Fitting a nanobody to a bacterial PIN-domain protein

A glutamate sat on one of the target's helices, flanked by leucine and alanine side chains, with all three binding loops of the starting nanobody gathered around it. The target was a putative nucleic-acid-binding protein with a PIN domain, from the Rhizobium/Agrobacterium group.

Target sequence: MIIFDTNVLLRASLDDDSRQSRIAQKYLAEADQIVIPLYAFCEFVWVMSRSYKLRRETVVSSVLRLTNAGNVICNEEAVEAGLAFFAEGGDFADGVIEFEGRKLGGDTFATFDKEAASIIRAKGRDCLLLDAN

Starting nanobody: QVQLQESGGGLVQPGGSLRLSCAASGSSISNNIVGWYRQVPGKERELVATIFSDGSTLFADSARGRFTISRGNAKNTVYLQMNNLKPEDTAVYYCWSYRMGSGRRETWGQGTQVTVSS

The two are predicted to dock like this:
């Protein structure tokens, strides 16, 4: 099983270096099984949205194309939690962090970010907004 | 195995409305990610709207403010309400569903034509 780092994911999804992009796309198409860690997804989304300024629907579509590939193994529940957060205007990584924290038995997300708190509360979960007063 | 059937397409005047339905059979889609894509001949399919398992929604910029996506009272139907339709919304609209789990879990419907013309 091959583990993809963030740059390999970017080259497979973005055609910004034809040689490296062709190599990454070949491995994505031909490898028996590919593992994509959650951290690589977090960096991938951040780079695509913040550095490449891609539209949010393009970023979501790119992530779902990767998770739908028949040879890709990842934590799909955590990826969806990140995507759902991202869809509401939040940070993908915050959605992943809050999901992982709940899986470990956490019930209250603590953050300095008013927008993150608003998103979590709208989903019916507890959030402690630090420095709100 | 999930099977998806779209309905509700048709011919409408600019400024009009249509409601597309995506009815699933074979298994429940209540915990799936469900979306609508559209395709104009000669172009690739583009994402229009998505509804996630927790009810969160995402829209393409071209659809935001005019379209809404929802799950029906029955667990197995997703709706796309399209208001203030424009000629550039003319396309074949496909329902798409992604089931969580290992392996490939996506299913596509056969598509429904939406035509907006004066």
């Amino acid at each position: 099983m091959i583990i993809f780092d963030t740059n390999v994911l970017l080259r497979a999804s973005l055609d910004d270096d034809s040689r490296q992009s062709r190599i990454a796309q070949k491995y994505l198409a031909e490898a028996d099984q590919i593992v994509i860690p959650l951290y690589a997804f977090c960096e991938f989304v951040w780079v695509m949205s913040r550095s490449y300024k891609l539209r949010r629907e393009t970023v979501v579509s790119s992530v779902l194309r990767l998770t739908n590939a028949g040879n890709v193994i990842c934590n799909e529940e955590a990826v969806e939690a990140g995507l759902a957060f991202f869809a509401e205007g939040g940070d993908f990584a915050d959605g992943v962090i809050e999901f992982e924290g709940r899986k470990l038995g956490g019930d209250t997300f603590a953050t300095f970010d008013k927008e993150a708190a608003s998103i979590i509360r709208a989903k019916g979960r507890d959030c402690l907004l630090l420095d709100a007063n | 195995q999930v099977q998806l059937q779209e309905s509700g397409g048709g011919l409408v005047q600019p400024g009009g409305s249509l409601r597309l339905s995506c009815a699933a059979s074979g298994s429940s889609i209540s915990n799936n990610i469900v979306g609508w894509y559209r395709q104009v001949p000669g172009k690739e399919r583009e994402l229009v709207a998505t509804i996630f398992s927790d009810g969160s929604t995402l829209f393409a910029d071209s659809a935001r403010g005019r379209f809404t996506i929802s799950r029906g009272n029955a667990k197995n139907t997703v709706y796309l309400q399209m208001n203030n339709l424009k000629p550039e919304d003319t396309a074949v609209y496909y329902c798409w569903s992604y089931r969580m789990g290992s392996g490939r879990r996506e299913t596509w419907g056969q598509g429904t034509q939406v035509t907006v013309s004066s």

That glutamate was the target's E80, with residues numbered sequentially along each chain and not by an antibody scheme. Every structure and binding outcome here was computed, and none was measured. Each mutant was built from and compared with the parent sequence, meaning the best design up to that point.

With L58F/S102P, predicted affinity for the target increased. Position 58, in the binder's CDR2, lay against the target's R56, E57, V60 and A87 both before and after, and a flat aromatic ring may have covered this patch more fully than leucine. Position 102, in CDR3, made no lasting contact as serine or proline. Nearby, the binder's L47 shifted from target E57 to V60 and S61, and its D61 gained a salt bridge to target R56. Neither substitution could be credited alone, and both were carried forward.

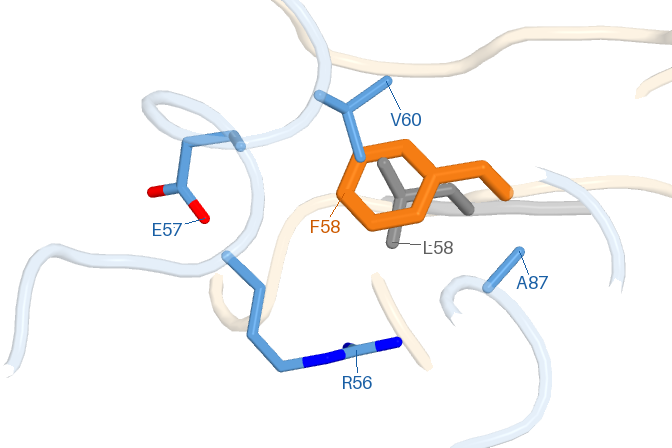
L58F beside target R56, E57, V60 and A87, with the old side chain in gray, the new one in orange and target residues in blue. Only one of the repeated predictions is pictured each time, with dashes for its possible hydrogen bonds; the description keeps to bonds found in a majority of the models.

For R105E, the computed verdict was improved binding. This CDR3 arginine had formed a hydrogen bond to the backbone of target T67 and a salt bridge to E76, while the glutamate made no persistent contact. However, the binder's neighboring R104 now bonded to the target backbone at A69 and V72. The two arginines may have been competing for one site that R104 fitted better. R105E joined the parent sequence.

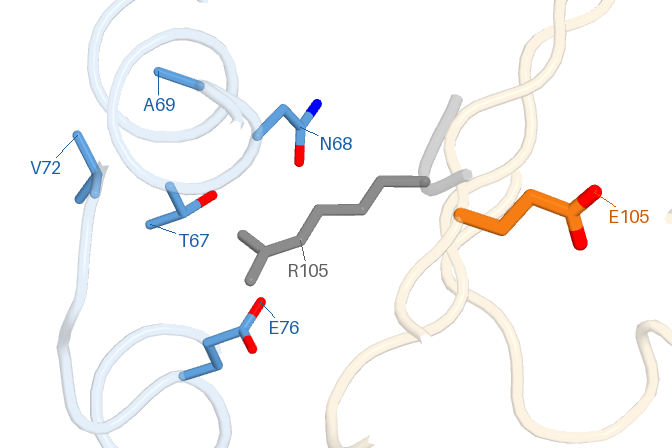
R105E with target T67, N68, A69, V72 and E76.

Relative to the parent sequence, Y98L was predicted to bind far worse. The CDR3 tyrosine had rested against target N68 and E76 and made hydrogen bonds to E76 and the T67 backbone. Leucine kept only the N68 contact. With a shorter reach and no hydroxyl, it seemed poorly suited to such polar surroundings, and tyrosine stayed.

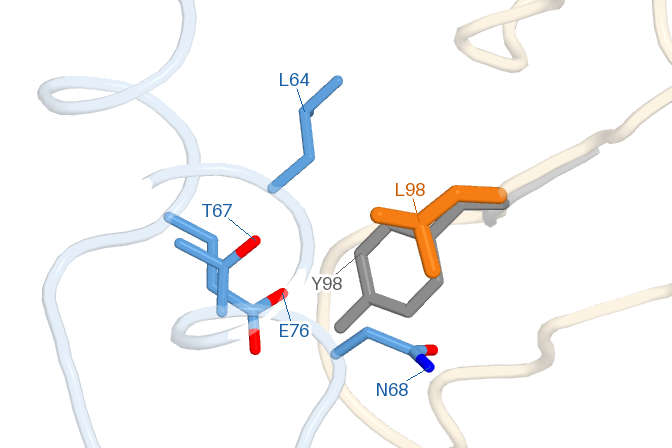
Y98L with target L64, T67, N68 and E76.

By the model's reckoning, F58I was a much weaker binder than the parent sequence. The ring had covered target R56, E57, V60 and A87, but with isoleucine no reliable complex emerged. Since leucine had occupied this spot earlier, the trouble may have been isoleucine's shape, which branches right next to the backbone. The substitution was dropped.

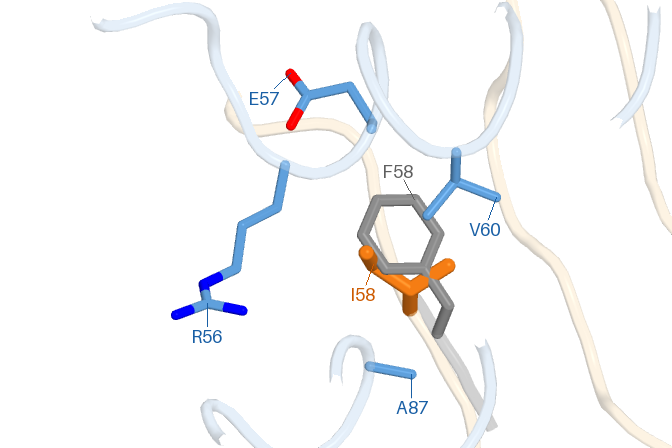
F58I with target R56, E57, V60 and A87.

The R104S mutant was expected to bind far less strongly. The binder's arginine had reached into a target loop, bonding to the backbone of A69, G70 and V72, and had also paired with E76. Serine held none of these contacts, presumably because it was too short to span the gap, so arginine remained.

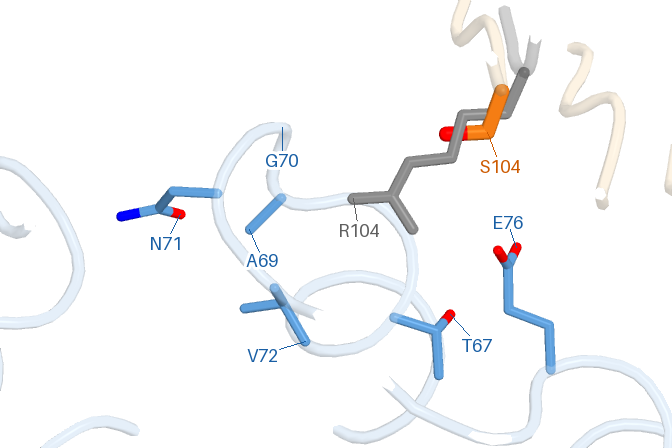
R104S with target T67, A69, G70, N71, V72 and E76.

In the F52L mutant, predicted recognition of the target was much poorer. This CDR2 phenylalanine had lain along the target helix bearing E80, L83 and A84. With leucine, the model could not place the binder with confidence, suggesting that this stretch needed the broad face of a ring. Phenylalanine was kept.

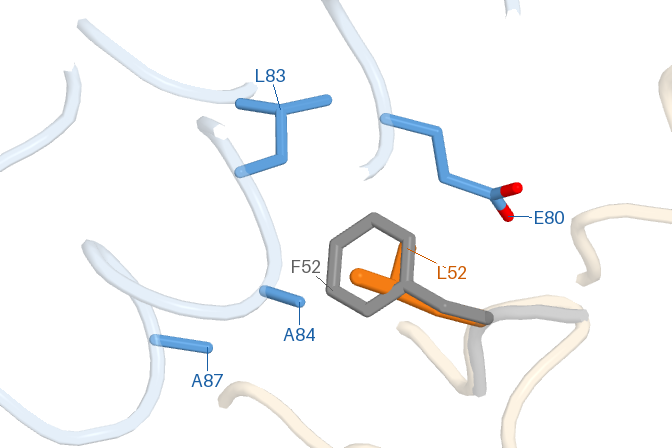
F52L with target E80, L83, A84 and A87.

Modelled affinity fell sharply with D54L. The CDR2 aspartate had formed a salt bridge with target K123, and the mutant had no dependable binding mode. A greasy side chain may have been unwelcome at this polar spot, although the contacts did not fully explain so large a drop. The parent sequence was unchanged.

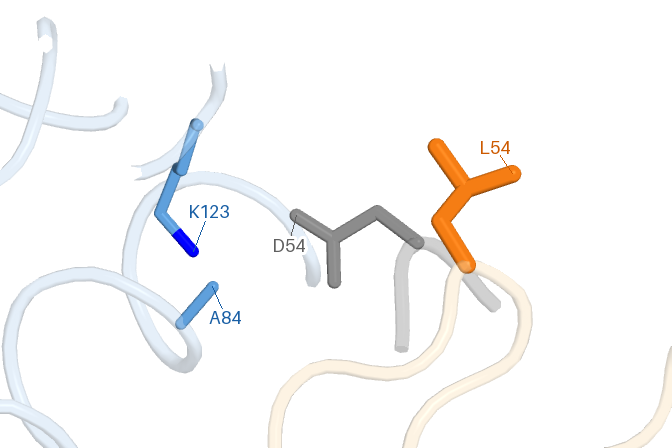
D54L with target A84 and K123.

The computed verdict on I33P was worse binding. Isoleucine in CDR1 had leaned on target E80, which proline only grazed. The binder's Y37 gained a hydrogen bond to target S61, while its S56 lost one to K123. Proline probably filled the space less well and may also have constrained the backbone. It was not adopted.

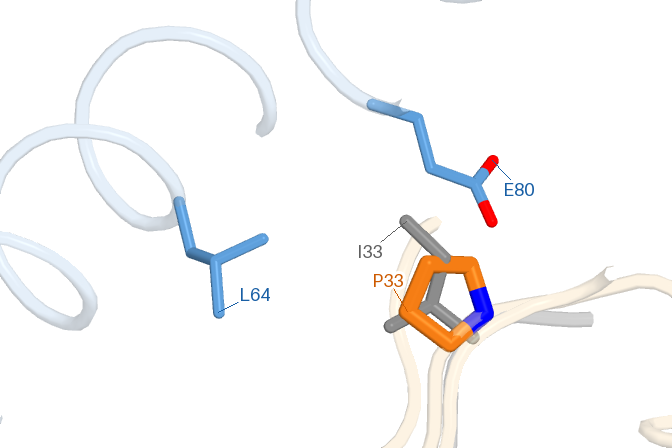
I33P with target L64 and E80.

Compared with the parent sequence, R104K was predicted to bind better. Lysine kept the hydrogen bonds to the target backbone at A69 and V72, traded G70 for T67, and gave up the salt bridge to E76. Its compact charged tip, on a long flexible chain, may have nestled better among the backbone carbonyls. Elsewhere, the backbone of binder F59 gained a hydrogen bond to target R56. R104K was carried forward.

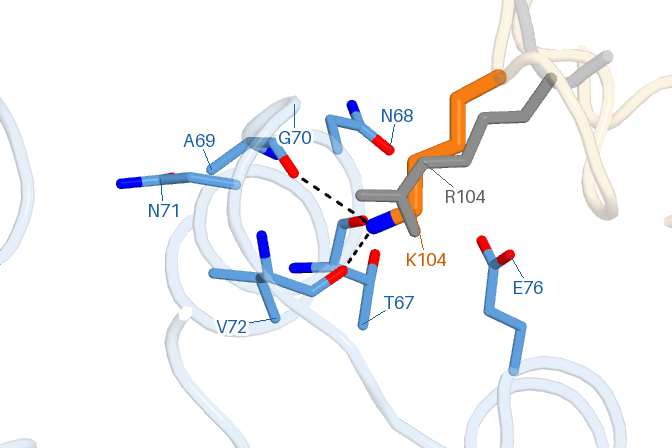
R104K with target T67, N68, A69, G70, N71, V72 and E76.

The model judged F58M a far weaker binder than the updated parent sequence. Where phenylalanine had sat against target R56, E57, V60 and A87, methionine yielded no trustworthy complex. It is hydrophobic but narrow and floppy, and perhaps could not offer the same firm surface. It was set aside.

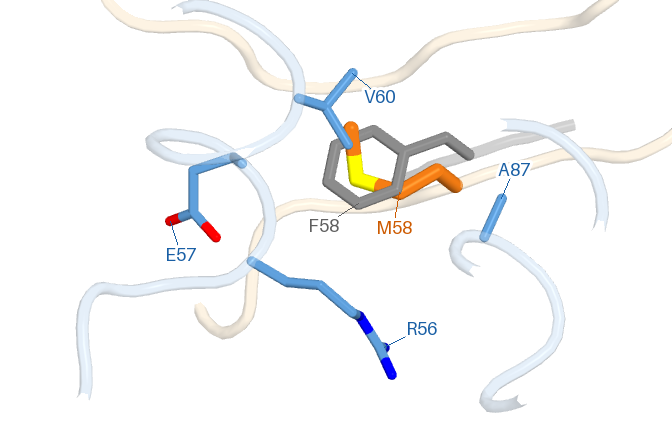
F58M with target R56, E57, V60 and A87.

The F58R mutant was expected to bind much less strongly. Once again the ring's patch was left without a well-defined arrangement of the two proteins. Arginine would have brought a positive charge close to the target's R56 and the nonpolar V60 and A87, a plausible mismatch despite E57 nearby. Phenylalanine stayed.

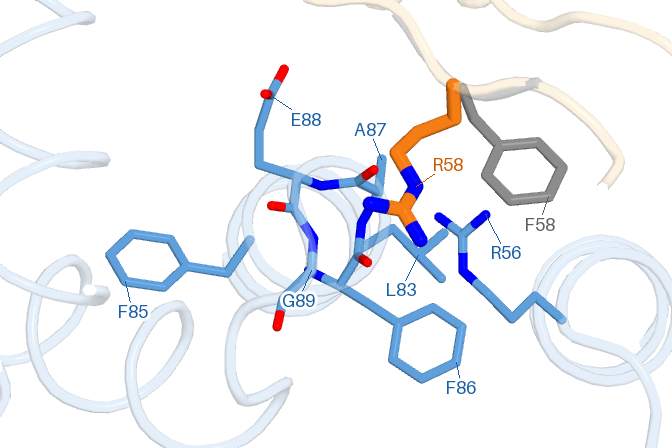
F58R laid onto the parent's pose, with target R56, L83, F85, F86, A87, E88 and G89.

When F58I was tried again, now alongside K104, predicted recognition was far poorer than for the parent sequence. As before, no convincing complex formed without the ring against target R56, E57, V60 and A87. The change in CDR3 had not made isoleucine acceptable, and it was again discarded.

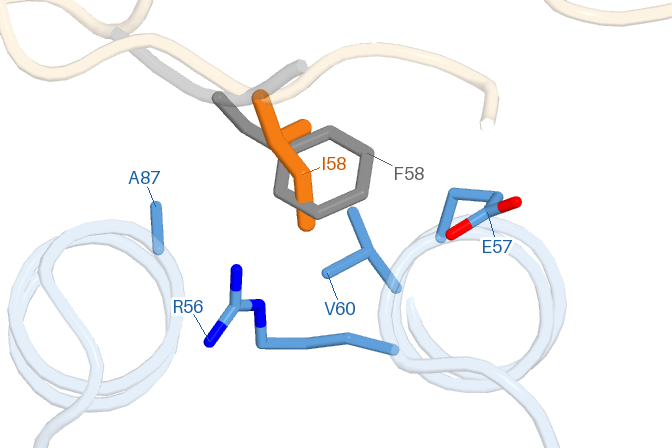
F58I in the K104 background, with target R56, E57, V60 and A87.

Predicted affinity decreased with S56G. The binder's CDR2 serine had hydrogen-bonded to target K123, whereas glycine made no stable contact. Losing the hydroxyl, loosening the loop or both could have been responsible. Serine was retained.

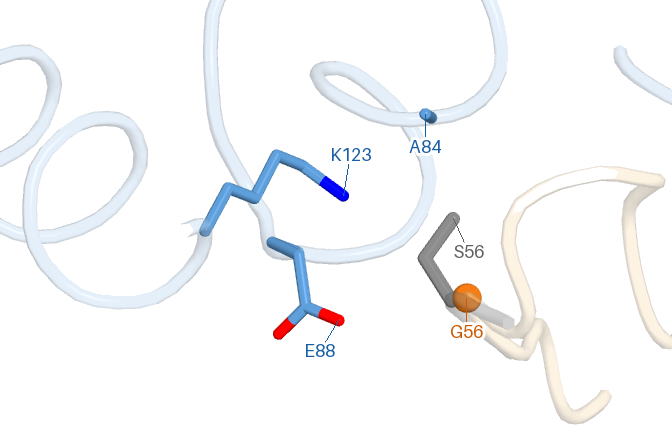
S56G with target A84, E88 and K123.

For I33L, the modelled verdict was much worse binding. The binder's isoleucine by then touched both L64 and E80 on the target, and leucine only brushed them. In CDR3, M100 also lost touch with target E80, and E106 no longer rested against N68. Moving the side chain's branch point apparently spoiled the fit and unsettled the adjacent loop, so isoleucine remained.

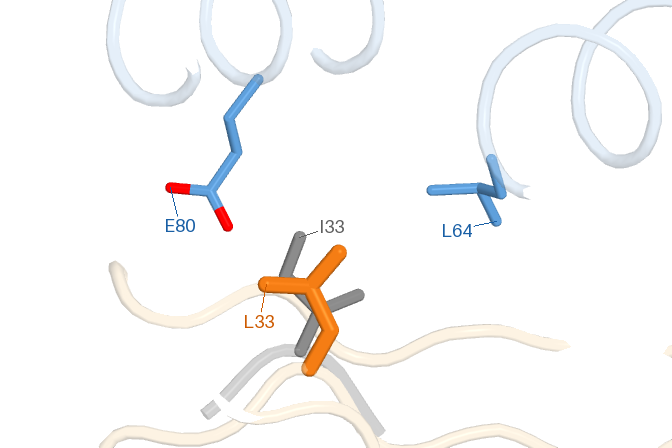
I33L with target L64 and E80.

Against the parent sequence, F52Y/W96L was predicted to bind far worse. Tyrosine at binder position 52 still met target E80 and L83 but no longer A84. In CDR3, tryptophan had covered target L64, and leucine made no consistent contact. The binder's Y98 moved toward L64 and lost its hydrogen bonds to T67 and E76, perhaps drifting into the vacated space. The two substitutions' effects could not be separated, and neither was kept.

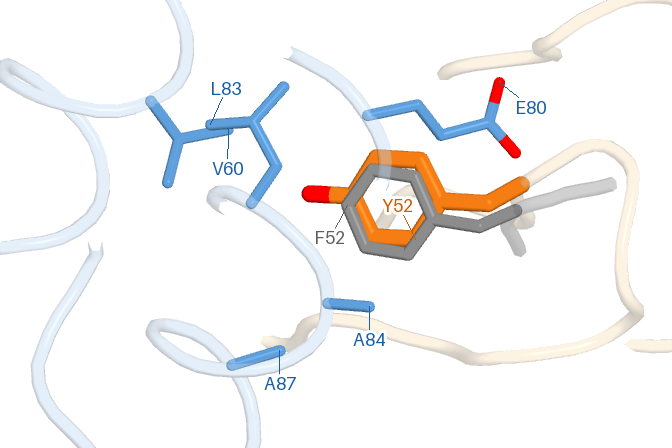
F52Y, from the F52Y/W96L mutant, with target V60, E80, L83, A84 and A87.

By the model's estimate, Y98L/K104M was a much weaker binder. Both original side chains had bonded to the backbone of target T67, with Y98 also reaching E76 and K104 reaching A69 and V72. Neither replacement could donate such bonds, and no credible complex was found. Y98L had already fared badly alone, so methionine's share was unknown. Both were rejected.

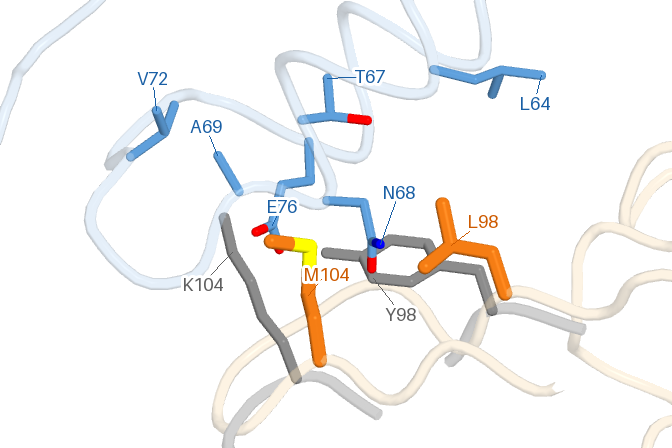
Y98L/K104M with target L64, T67, N68, A69, V72 and E76.

The D54A/F58Q mutant was expected to bind far less strongly. In this parent sequence, the binder's D54 only skimmed target A84 and K123, while F58 still covered R56, E57, V60 and A87. The model could not settle on a complex for the mutant. Loss of the ring would fit the other results at position 58, but D54A may have contributed. Neither was adopted.

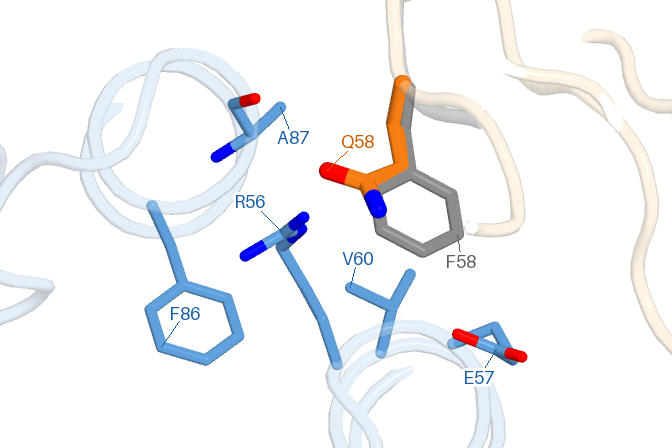
F58Q, from the D54A/F58Q mutant, with target R56, E57, V60, F86 and A87.

In the I33W mutant, predicted recognition of the target improved over the parent sequence. Tryptophan kept isoleucine's contacts with target L64 and E80, extended to T67, and added a hydrogen bond to E80. Its large ring and NH group seemed to suit a spot that was part greasy and part acidic. This apparently outweighed the loss of contacts from binder F52 to target A84, S56 to K123 and M100 to E80, and the approach of D54 to the like-charged E80. The substitution was kept.

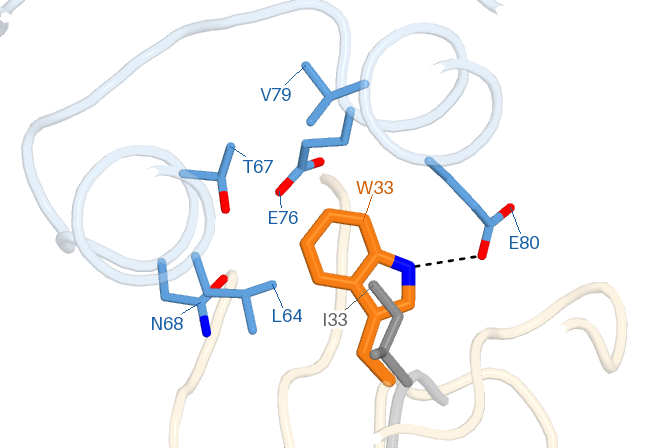
I33W with target L64, T67, N68, E76, V79 and E80.

That made I33W/L58F/S102P/R104K/R105E the best design overall, with a confidently modelled interface and far better predicted binding than the starting nanobody.

Final sequence: QVQLQESGGGLVQPGGSLRLSCAASGSSISNNWVGWYRQVPGKERELVATIFSDGSTFFADSARGRFTISRGNAKNTVYLQMNNLKPEDTAVYYCWSYRMGPGKEETWGQGTQVTVSS

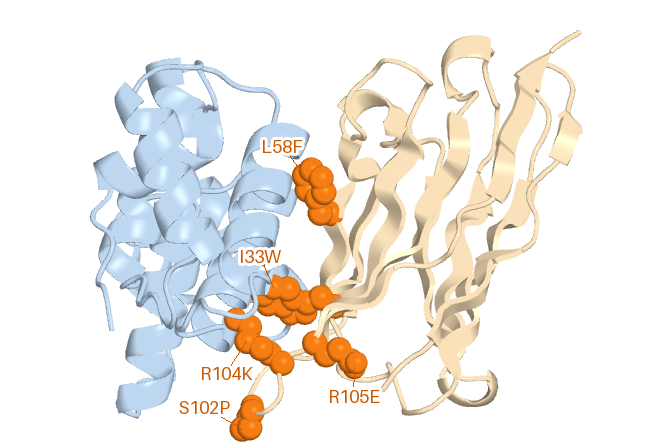
The final complex, with the target in pale blue, the binder in pale orange and side chains that differ from the start as orange spheres.

For this target, the predictions favored aromatic side chains over the helices. Binder W33 spanned target L64, T67 and E80, F52 lay on E80 and L83, and F58 covered R56, E57, V60 and A87. W96 also rested on target L64, though it was never changed alone. Around these, the models favored hydrogen-bond donors: binder S53 to target E80, Y98 to E76 and the T67 backbone, and a long, positively charged side chain at 104, preferably lysine, to the backbone of T67, A69 and V72. Next door at binder position 105, glutamate was preferred to arginine.

The predictions argued against replacing the binder's rings at 52, 58 and 98 with nonaromatic side chains, against shortening 104, and against proline or leucine at 33. Leucine at 54 and glycine at 56 were also disfavored, even though the final design did without a bond to target K123. Being hydrophobic was not enough at this site, where the models rewarded broad rings that fitted the helices and donors long enough to reach the target's backbone.